# Helical minibinder substitutions against a bacterial IPT/TIG domain protein

The site on this bacterial IPT/TIG domain-containing protein posed a problem of mixed chemistry. Its loops and strands placed aliphatic and aromatic side chains beside acidic ones, so a binder had to cover a greasy surface while accommodating the charges nearby.

Target sequence: MRKLAATIVIMLIASCGGSGLDPYPNDVPTHSPPLITRIDPESASPGDTVTIYGLGYSIIPAYNLVTFGSVSAVADSYDFLDPGSDGEFEILTVVIPDDVEAGINPVMVTVHRITSNDDVSIDIIP

Starting minibinder, 66 residues: SEEKIAIYIIIRLLKELRKKSGEEAKEYAEFIKRKIDQVKLEFPDDPDIIRILEILYEILEILANQ

Co-folded model of the target and the binder:
């Protein structure tokens, strides 16, 4: 991992033709953050499976970290929608972790250390 | 394997792209391009997967220009 990251940085510095020190490293991700548009169902209990709709997810389910309030789980599945709608081309499924607090919990998806919007919530029923 | 499942999903996306035209096809092609780029980052040390993804890029370019 360190060798790959160092190789990419060195190649980018060389292409800039500068004095040798990197003025701005390019190892910061350039992809848009994941987007959550809705969750179905909007209320559920720990152990239930929910579907998260949006965009910018990883095709590899385990690379999508889903956070319910302060508790996280990896997604179980990925698929795309055809036809999709504005901002709603991808779905994840995930099981709600047992230790999510009851009540309204914001839901976020993190892909490659970039976290989605936090303004979509689920009501956790004990 | 997860990488083979990802390749299959990209192939399914390319099949759906064939059915589209105009601006919808252009947007769909950009979506597929982003997915290919993402999978390349997820398997950076697998030369066989990288080569397959580059072939899928070439197919994408052909389909996007029809």
């Amino acid at each position: 991992m360190r060798k790959l990251a160092a190789t990419i940085v060195i190649m980018l510095i060389a292409s800039c033709g500068g004095s040798g020190l990197d003025p701005y490293p390019n190892d910061v991700p350039t992809h848009s953050p994941p987007l959550i548009t809705r969750i179905d169902p909007e209320s559920a209990s720990p152990g239930d499976t929910v579907t998260i709709y949006g965009l910018g997810y990883s095709i590899i389910p385990a690379y999508n970290l889903v956070t319910f309030g302060s508790v996280s789980a990896v997604a179980d599945s990925y698929d795309f929608l055809d036809p999709g709608s504005d901002g709603e081309f991808e779905i994840l499924t995930v099981v709600i972790p047992d230790d999510v607090e009851a009540g309204i919990n914001p839901v976020m998806v993190t892909v490659h250390r970039i976290t989605s919007n936090d303004d979509v919530s689920i009501d956790i029923i004990p | 394997s997860e990488e083979k499942i990802a390749i299959y999903i990209i192939i399914r996306l390319l099949k759906e792209l064939r059915k589209k035209s105009g601006e919808e096809a252009k947007e769909y092609a950009e979506f597929i391009k982003r997915k290919i780029d993402q999978v390349k980052l997820e398997f950076p040390d697998d030369p066989d997967i990288i080569r397959i993804l580059e072939i899928l890029y070439e197919i994408l370019e052909i389909l996007a220009n029809q």

All structures and binding effects here were computed, and would need experiments to confirm them.

The binder met the target mainly through two helices. Each variant was built on the working design, meaning the best one up to that point. Substituted positions always belong to the binder.

## E to H at position 2, F to W at 31, V to Q at 39

The binder's E2 lay against target I60, its F31 against target L55, F89 and E90, and its V39 only grazed target I59. This variant was dropped, as it was predicted to bind worse. H2 kept the I60 contact, W31 added packing on target F80 and a hydrogen bond to E90, and Q39 reached I59. The added contacts may have been outweighed by placing a polar amide against that isoleucine.

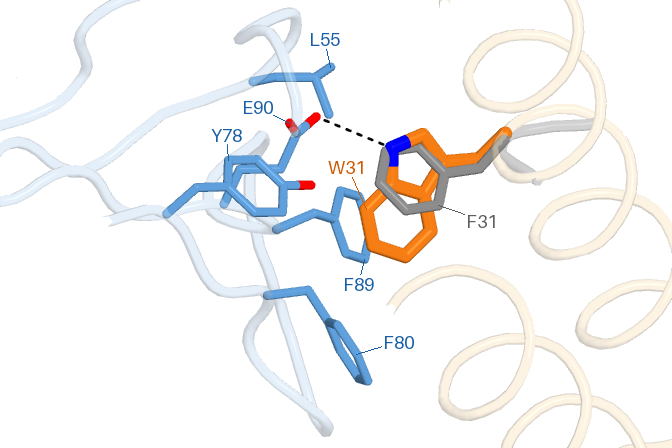
F to W at position 31 near target L55, Y78, F80, F89 and E90, with the old side chain gray, the new one orange and target residues blue. The close-ups each come from a single predicted structure, whose polar contacts are dashed; a bond that most other predictions lack is treated as absent in the text.

## I to E at position 9, E to K at 16, D to E at 45

Binder I9 packed on target I59, Y78 and F80. Binder E16 touched F80 and the like-charged target D82, while D45 had no lasting contact. Against the working design, the variant likely lost on binding. The pose shifted and K16 formed a salt bridge with D82, but E9 lost both aromatic partners and sat near target D79. An acid in this hydrophobic patch plausibly cost more than the bridge returned.

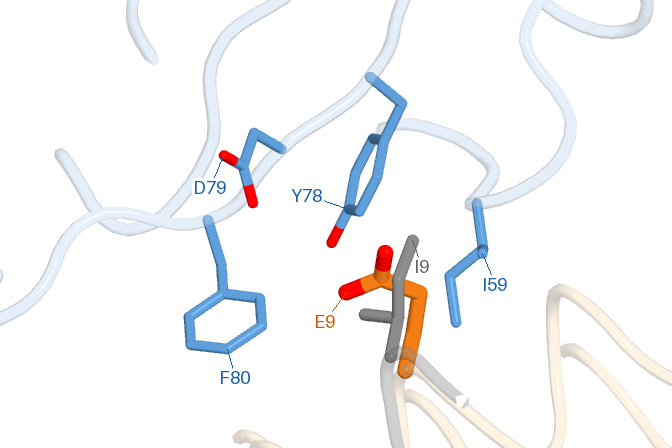
I to E at position 9, with target I59, Y78, D79 and F80.

## E to I at position 2, I to Q at 9, D to Q at 45

These substitutions replaced the binder's E2 on target I60, its I9 on target I59, Y78 and F80, and its non-contacting D45. Predicted binding worsened sharply. I2 stayed on I60, but Q9 kept only I59, and binder I10 and Q38 came away from target I59 and S58. Even a neutral polar residue seemed a poor fit at position 9, although it was not tested alone.

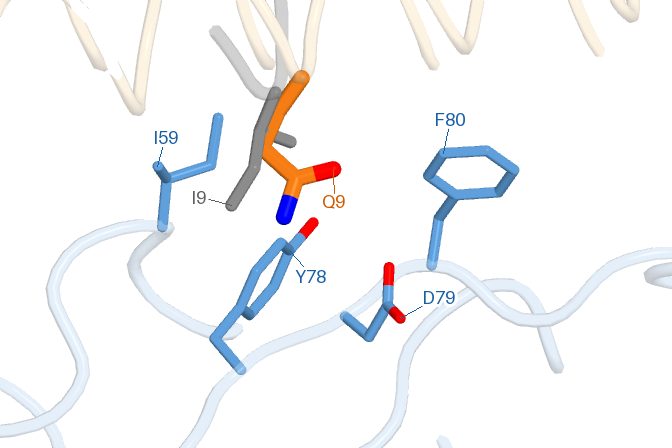
I to Q at position 9, with target I59, Y78, D79 and F80.

## V to Q at position 39

Here the binder's V39, at the fringe of target I59, was changed alone. The variant was dropped, with much weaker binding predicted. Q39 packed on I59, but the pose moved and binder Q38 left target S58. The longer, polar side chain probably fitted only by displacing its helix.

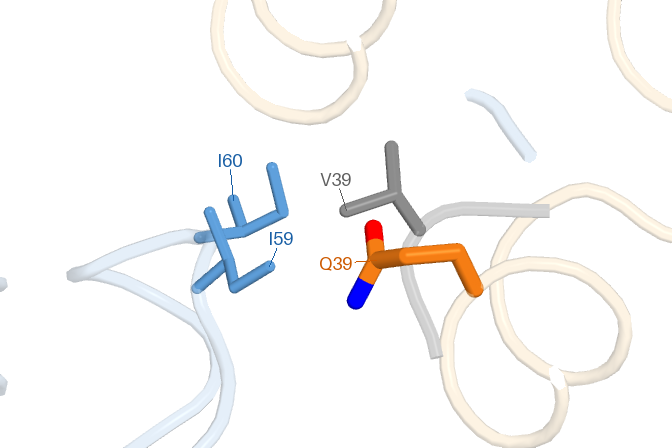
V to Q at position 39, with target I59 and I60.

## E to P at position 2, R to A at 18, V to Q at 39

Binder E2 touched target I60, R18 had no regular partner, and V39 skimmed target I59. This combination likely lost to the working design on binding. P2 and Q39 packed on I60 and I59 in a shifted pose, while binder I9 lost target Y78 and Q38 lost target S58. Q39 was again a suspect, though the contacts did not explain why both combinations containing it fared less badly than Q39 alone.

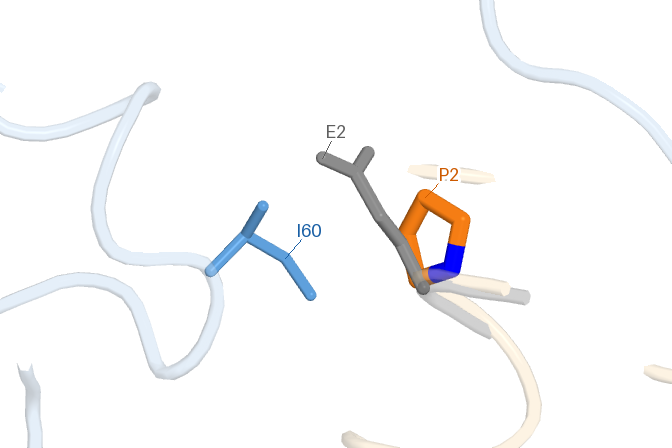
E to P at position 2, with target I60.

## E to V at position 2, I to L at 9, E to Q at 16

The original binder residues touched target I60 (position 2), I59, Y78 and F80 (position 9), and F80 and D82 (position 16). Modelled binding worsened. The pose shifted, with V2 still on I60, L9 missing Y78 and Q16 missing F80. As in both earlier variants at position 9, binder I10 also left I59, suggesting that isoleucine's shape mattered as well as its hydrophobicity.

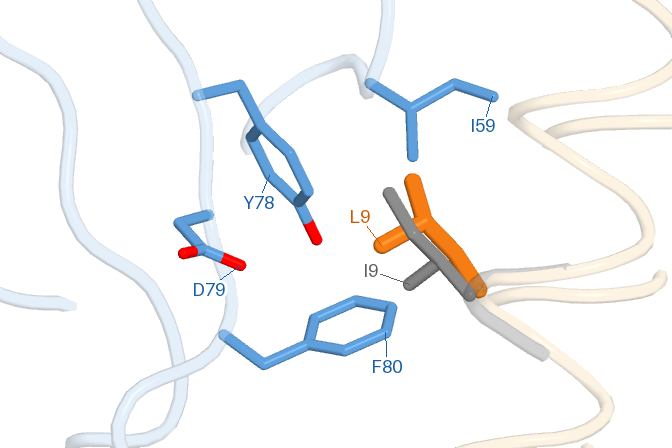
I to L at position 9, with target I59, Y78, D79 and F80.

## E to F at position 2, P to V at 44, D to N at 45

Binder E2 rested on target I60, whereas the loop residues P44 and D45 made no sustained contact. The variant was predicted to bind far worse and was dropped. F2 remained on I60, and the shifted pose brought binder V44 and L41 to target P23 and T30. Removing the proline may have loosened the loop, but the contacts gave no clear cause.

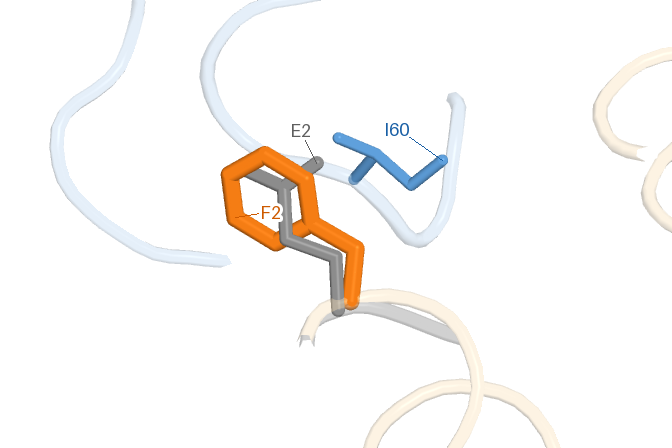
E to F at position 2, with target I60.

## E to R at position 2, I to L at 10, E to R at 16

Binder E2 and I10 packed on target I60 and I59, and E16 lay on target F80 and D82. The working design likely beat this variant on binding. All three new residues kept those partners, and R16 formed a salt bridge with D82. The contacts left the loss unexplained, but a positive charge at position 16 had now appeared in two variants without a net gain.

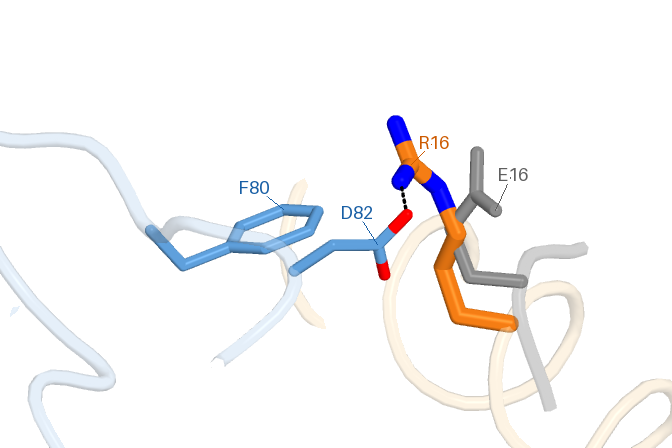
E to R at position 16, with target F80 and D82.

## E to A at position 27

The binder's E27, in the second helix, had no stable target partner. Predicted binding held about level, and the working design stayed unchanged. A27 made no contact either, although binder V39 now packed on target I59. The side chain at position 27 appeared to contribute little.

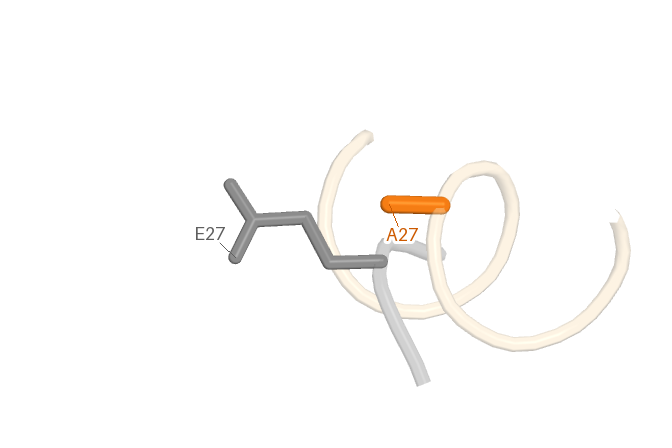
E to A at position 27, with no target residue close enough to draw.

## I to Q at position 5, E to A at 27, K to R at 33

None of these three binder residues engaged the target consistently. The variant was predicted to bind better and became the working design. The new side chains also stayed off the target. However, binder Q38 gained a hydrogen bond to the backbone of target I59 and packing on H112, V39 settled on I59, and F31 left target F89. The benefit was presumably indirect. Since A27 alone had been neutral, Q5, R33 or the combination probably accounted for it.

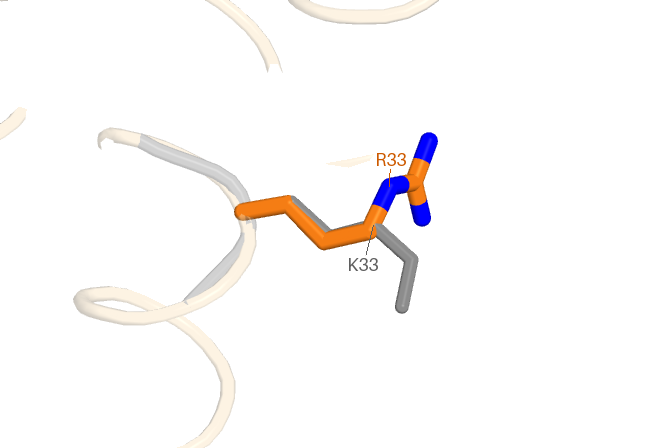
K to R at position 33, with no target residue close enough to draw.

## K to L at position 35

Binder K35 hydrogen-bonded to the backbone of target Y57, packed on I59 and formed a salt bridge with E90. This variant likely lost heavily to the working design on binding, and no reliable complex emerged. Leucine could mimic lysine's hydrocarbon stem but not its charged tip, which probably anchored the second helix.

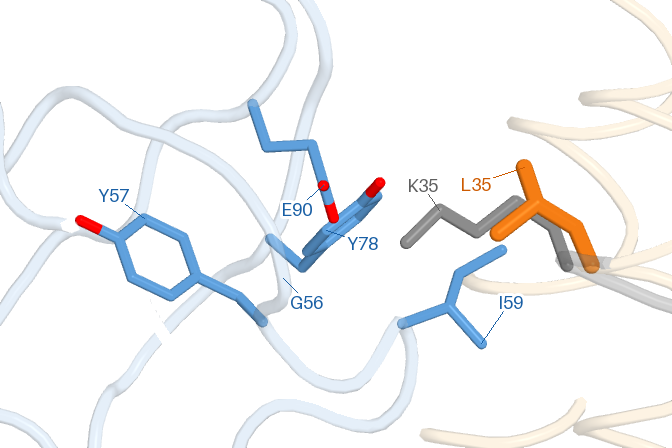
K to L at position 35, with target G56, Y57, I59, Y78 and E90.

## L to F at position 13, A to I at 27, E to W at 42

Binder L13 sat on target F80, and A27 was free of the target. Binder E42 hydrogen-bonded to target S58 and H112, made a backbone hydrogen bond with Y63, and packed on Y63 and H112. Predicted binding worsened greatly, and the binder could not be placed with confidence. Two larger aromatic residues may have crowded the interface, but their effects could not be separated.

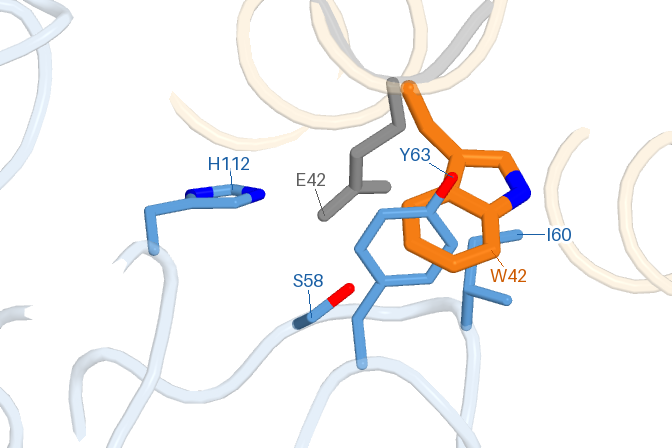
E to W at position 42, overlaid on the earlier pose, with target S58, I60, Y63 and H112.

## K to P at position 20

Binder K20 reached from a loop to form a salt bridge with target D82. The variant was dropped for much poorer predicted binding. P20 had no steady partner, the pose shifted, and binder I9 and E16 lost target F80 and D82, respectively. Proline removed the charge and probably also constrained the loop.

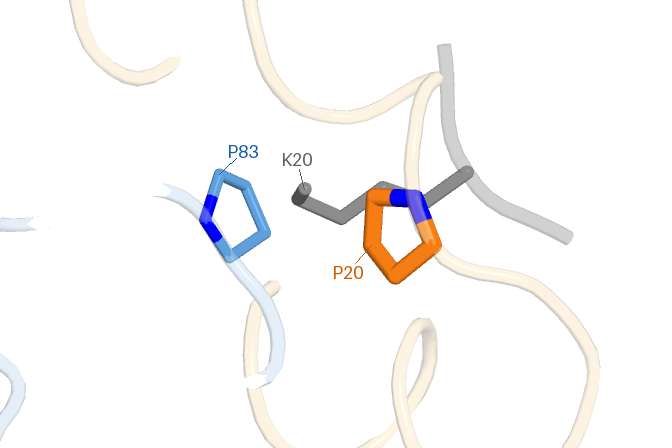
K to P at position 20, with target P83.

## V to A at position 39

In the working design, V39 packed on target I59. The alanine variant likely lost on binding. A39 fell short of the target, and as the pose moved, binder A6 lost its packing on I59 and Q38 its hydrogen bond to that residue's backbone. With glutamine apparently too long or polar and alanine too small, valine seemed well matched to the space.

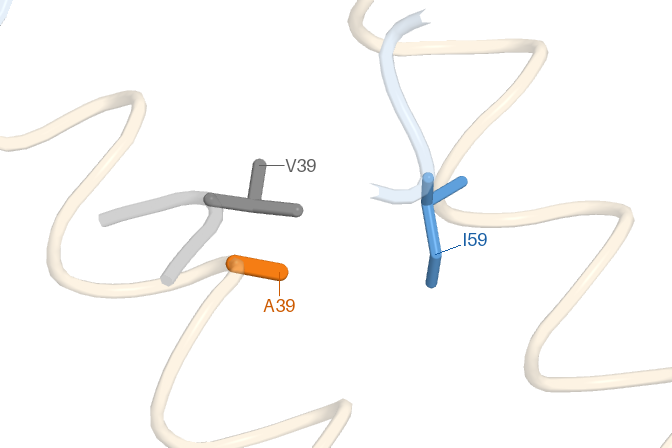
V to A at position 39, with target I59.

## E to Y at position 16, E to M at 23, K to I at 35

Binder E16 touched target F80 and D82, E23 had no persistent contact, and K35 held target Y57, I59 and E90. Computed binding worsened steeply, leaving no trustworthy pose. The result matched that of leucine at position 35, so losing the lysine's amino group may have been sufficient.

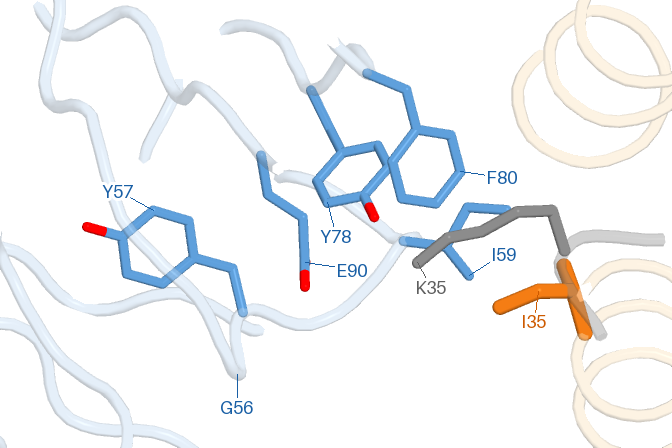
K to I at position 35, with target G56, Y57, I59, Y78, F80 and E90.

## E to I at position 42

Binder E42 made hydrogen bonds with target S58, Y63 and H112, and packed on the latter two. This variant was a keeper, predicted to bind far better, and became the working design. In a shifted pose, I42 packed on target I60 and Y63, and binder L41 took over H112 from Q38, while V39 eased off target I59. The glutamate's hydrogen bonds may have poorly repaid the cost of shedding water, whereas isoleucine could bury nonpolar surface. The earlier tryptophan, tried only in combination, was perhaps too bulky to do so.

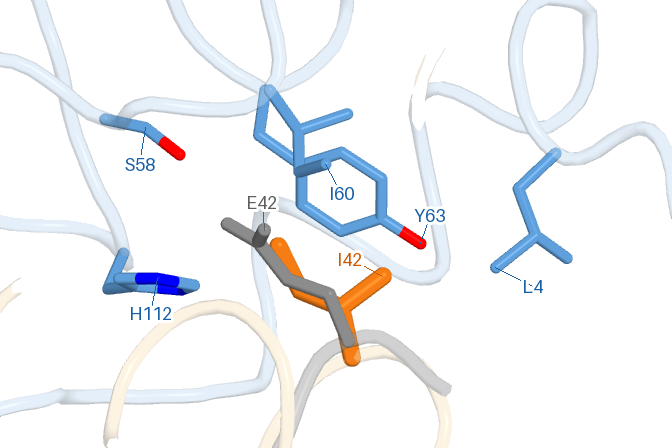
E to I at position 42, with target L4, S58, I60, Y63 and H112.

## L to F at position 13

Binder L13, which packed on target F80, was now changed alone. Against the working design, the variant likely lost by a wide margin on binding. F13 still touched F80, but the pose shifted and binder L41 left target H112. The rigid ring probably fitted less well than leucine, and may also have harmed the earlier variant that contained it.

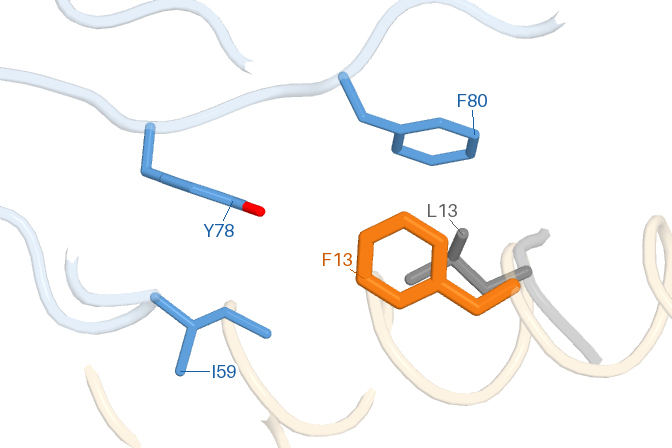
L to F at position 13, with target I59, Y78 and F80.

## E to L at position 2, K to I at 20, D to Y at 37

By this stage, binder E2 packed on target I60 and P61 and hydrogen-bonded to the A62 backbone. Binder K20 paired with target D82, and D37 had no steady partner. Predicted binding worsened markedly. The binder adopted a different pose, with L2 keeping only I60, I20 on target P83, and Y37 on target Y24 and T30. Losing two polar anchors while adding an aromatic side chain may have favored this other placement.

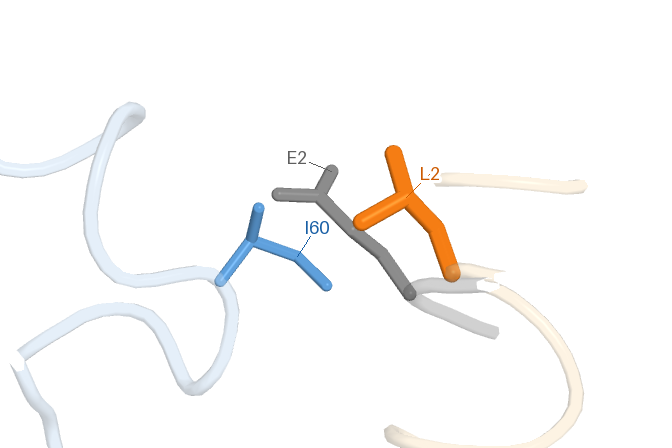
E to L at position 2, with target I60.

## R to Y at position 12

Binder R12 formed a salt bridge with target D79 and packed on F80. The variant was dropped, as it was expected to bind much worse. Y12 kept the packing but lost the bridge, and the shifted pose pulled binder E16 off F80 and D82. Arginine probably suited this spot because it served both an aromatic ring and an acid.

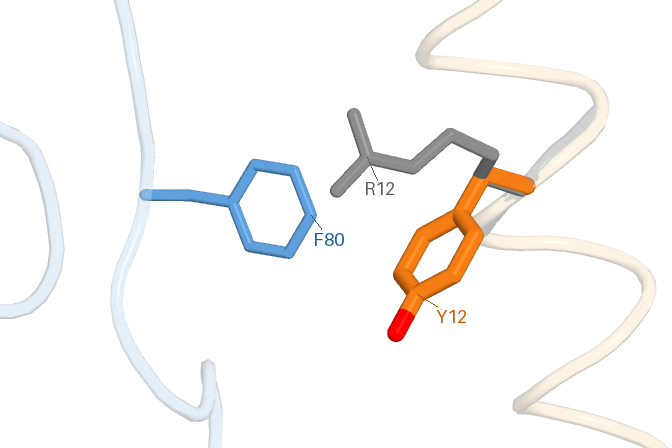
R to Y at position 12, with target F80.

## The resulting design

The best design carried I to Q at position 5, E to A at 27, K to R at 33 and E to I at 42. It was predicted to bind far better than the start, with a confidently modelled interface.

Final sequence: SEEKQAIYIIIRLLKELRKKSGEEAKAYAEFIRRKIDQVKLIFPDDPDIIRILEILYEILEILANQ

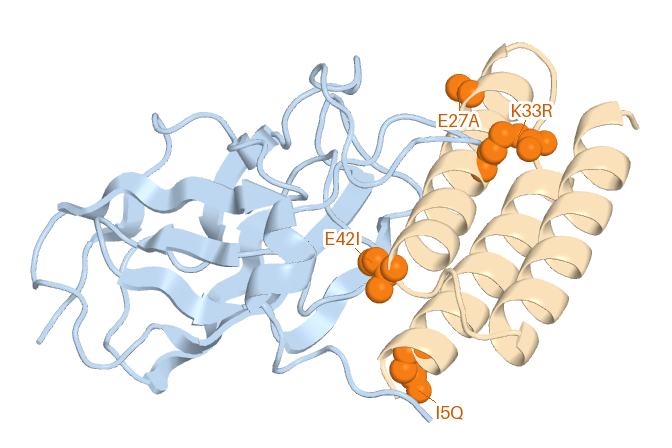
The whole final complex, with the target pale blue, the binder pale orange and side chains that differ from the start as orange spheres.

## What the predictions favored

The predictions favored aliphatic side chains of the right size over the target's hydrophobic surface. Binder A6, I9 and I10 covered target I59, I9 also reached Y78, and I9 and L13 met F80. Binder I42 packed on target I60 and Y63, with F43 on I60 and L41 on H112. Valine at position 39 outperformed both alternatives, despite leaving I59 in the final pose.

Around that patch, the models favored basic binder residues facing the target's acids: R12 to D79, K20 to D82, and K35 to E90 and the Y57 backbone. Binder Q38 and E2 added hydrogen bonds to the target's loop backbone. No variant that replaced E2 or E16 improved, although neither was changed alone.

The changes to avoid were removing those three salt bridges, putting an aromatic ring at position 13 and, less certainly, making position 9 polar. Extra contacts did not guarantee better predicted binding, and the largest gain came from trading a hydrogen-bonding acid for a compact hydrophobic residue at position 42.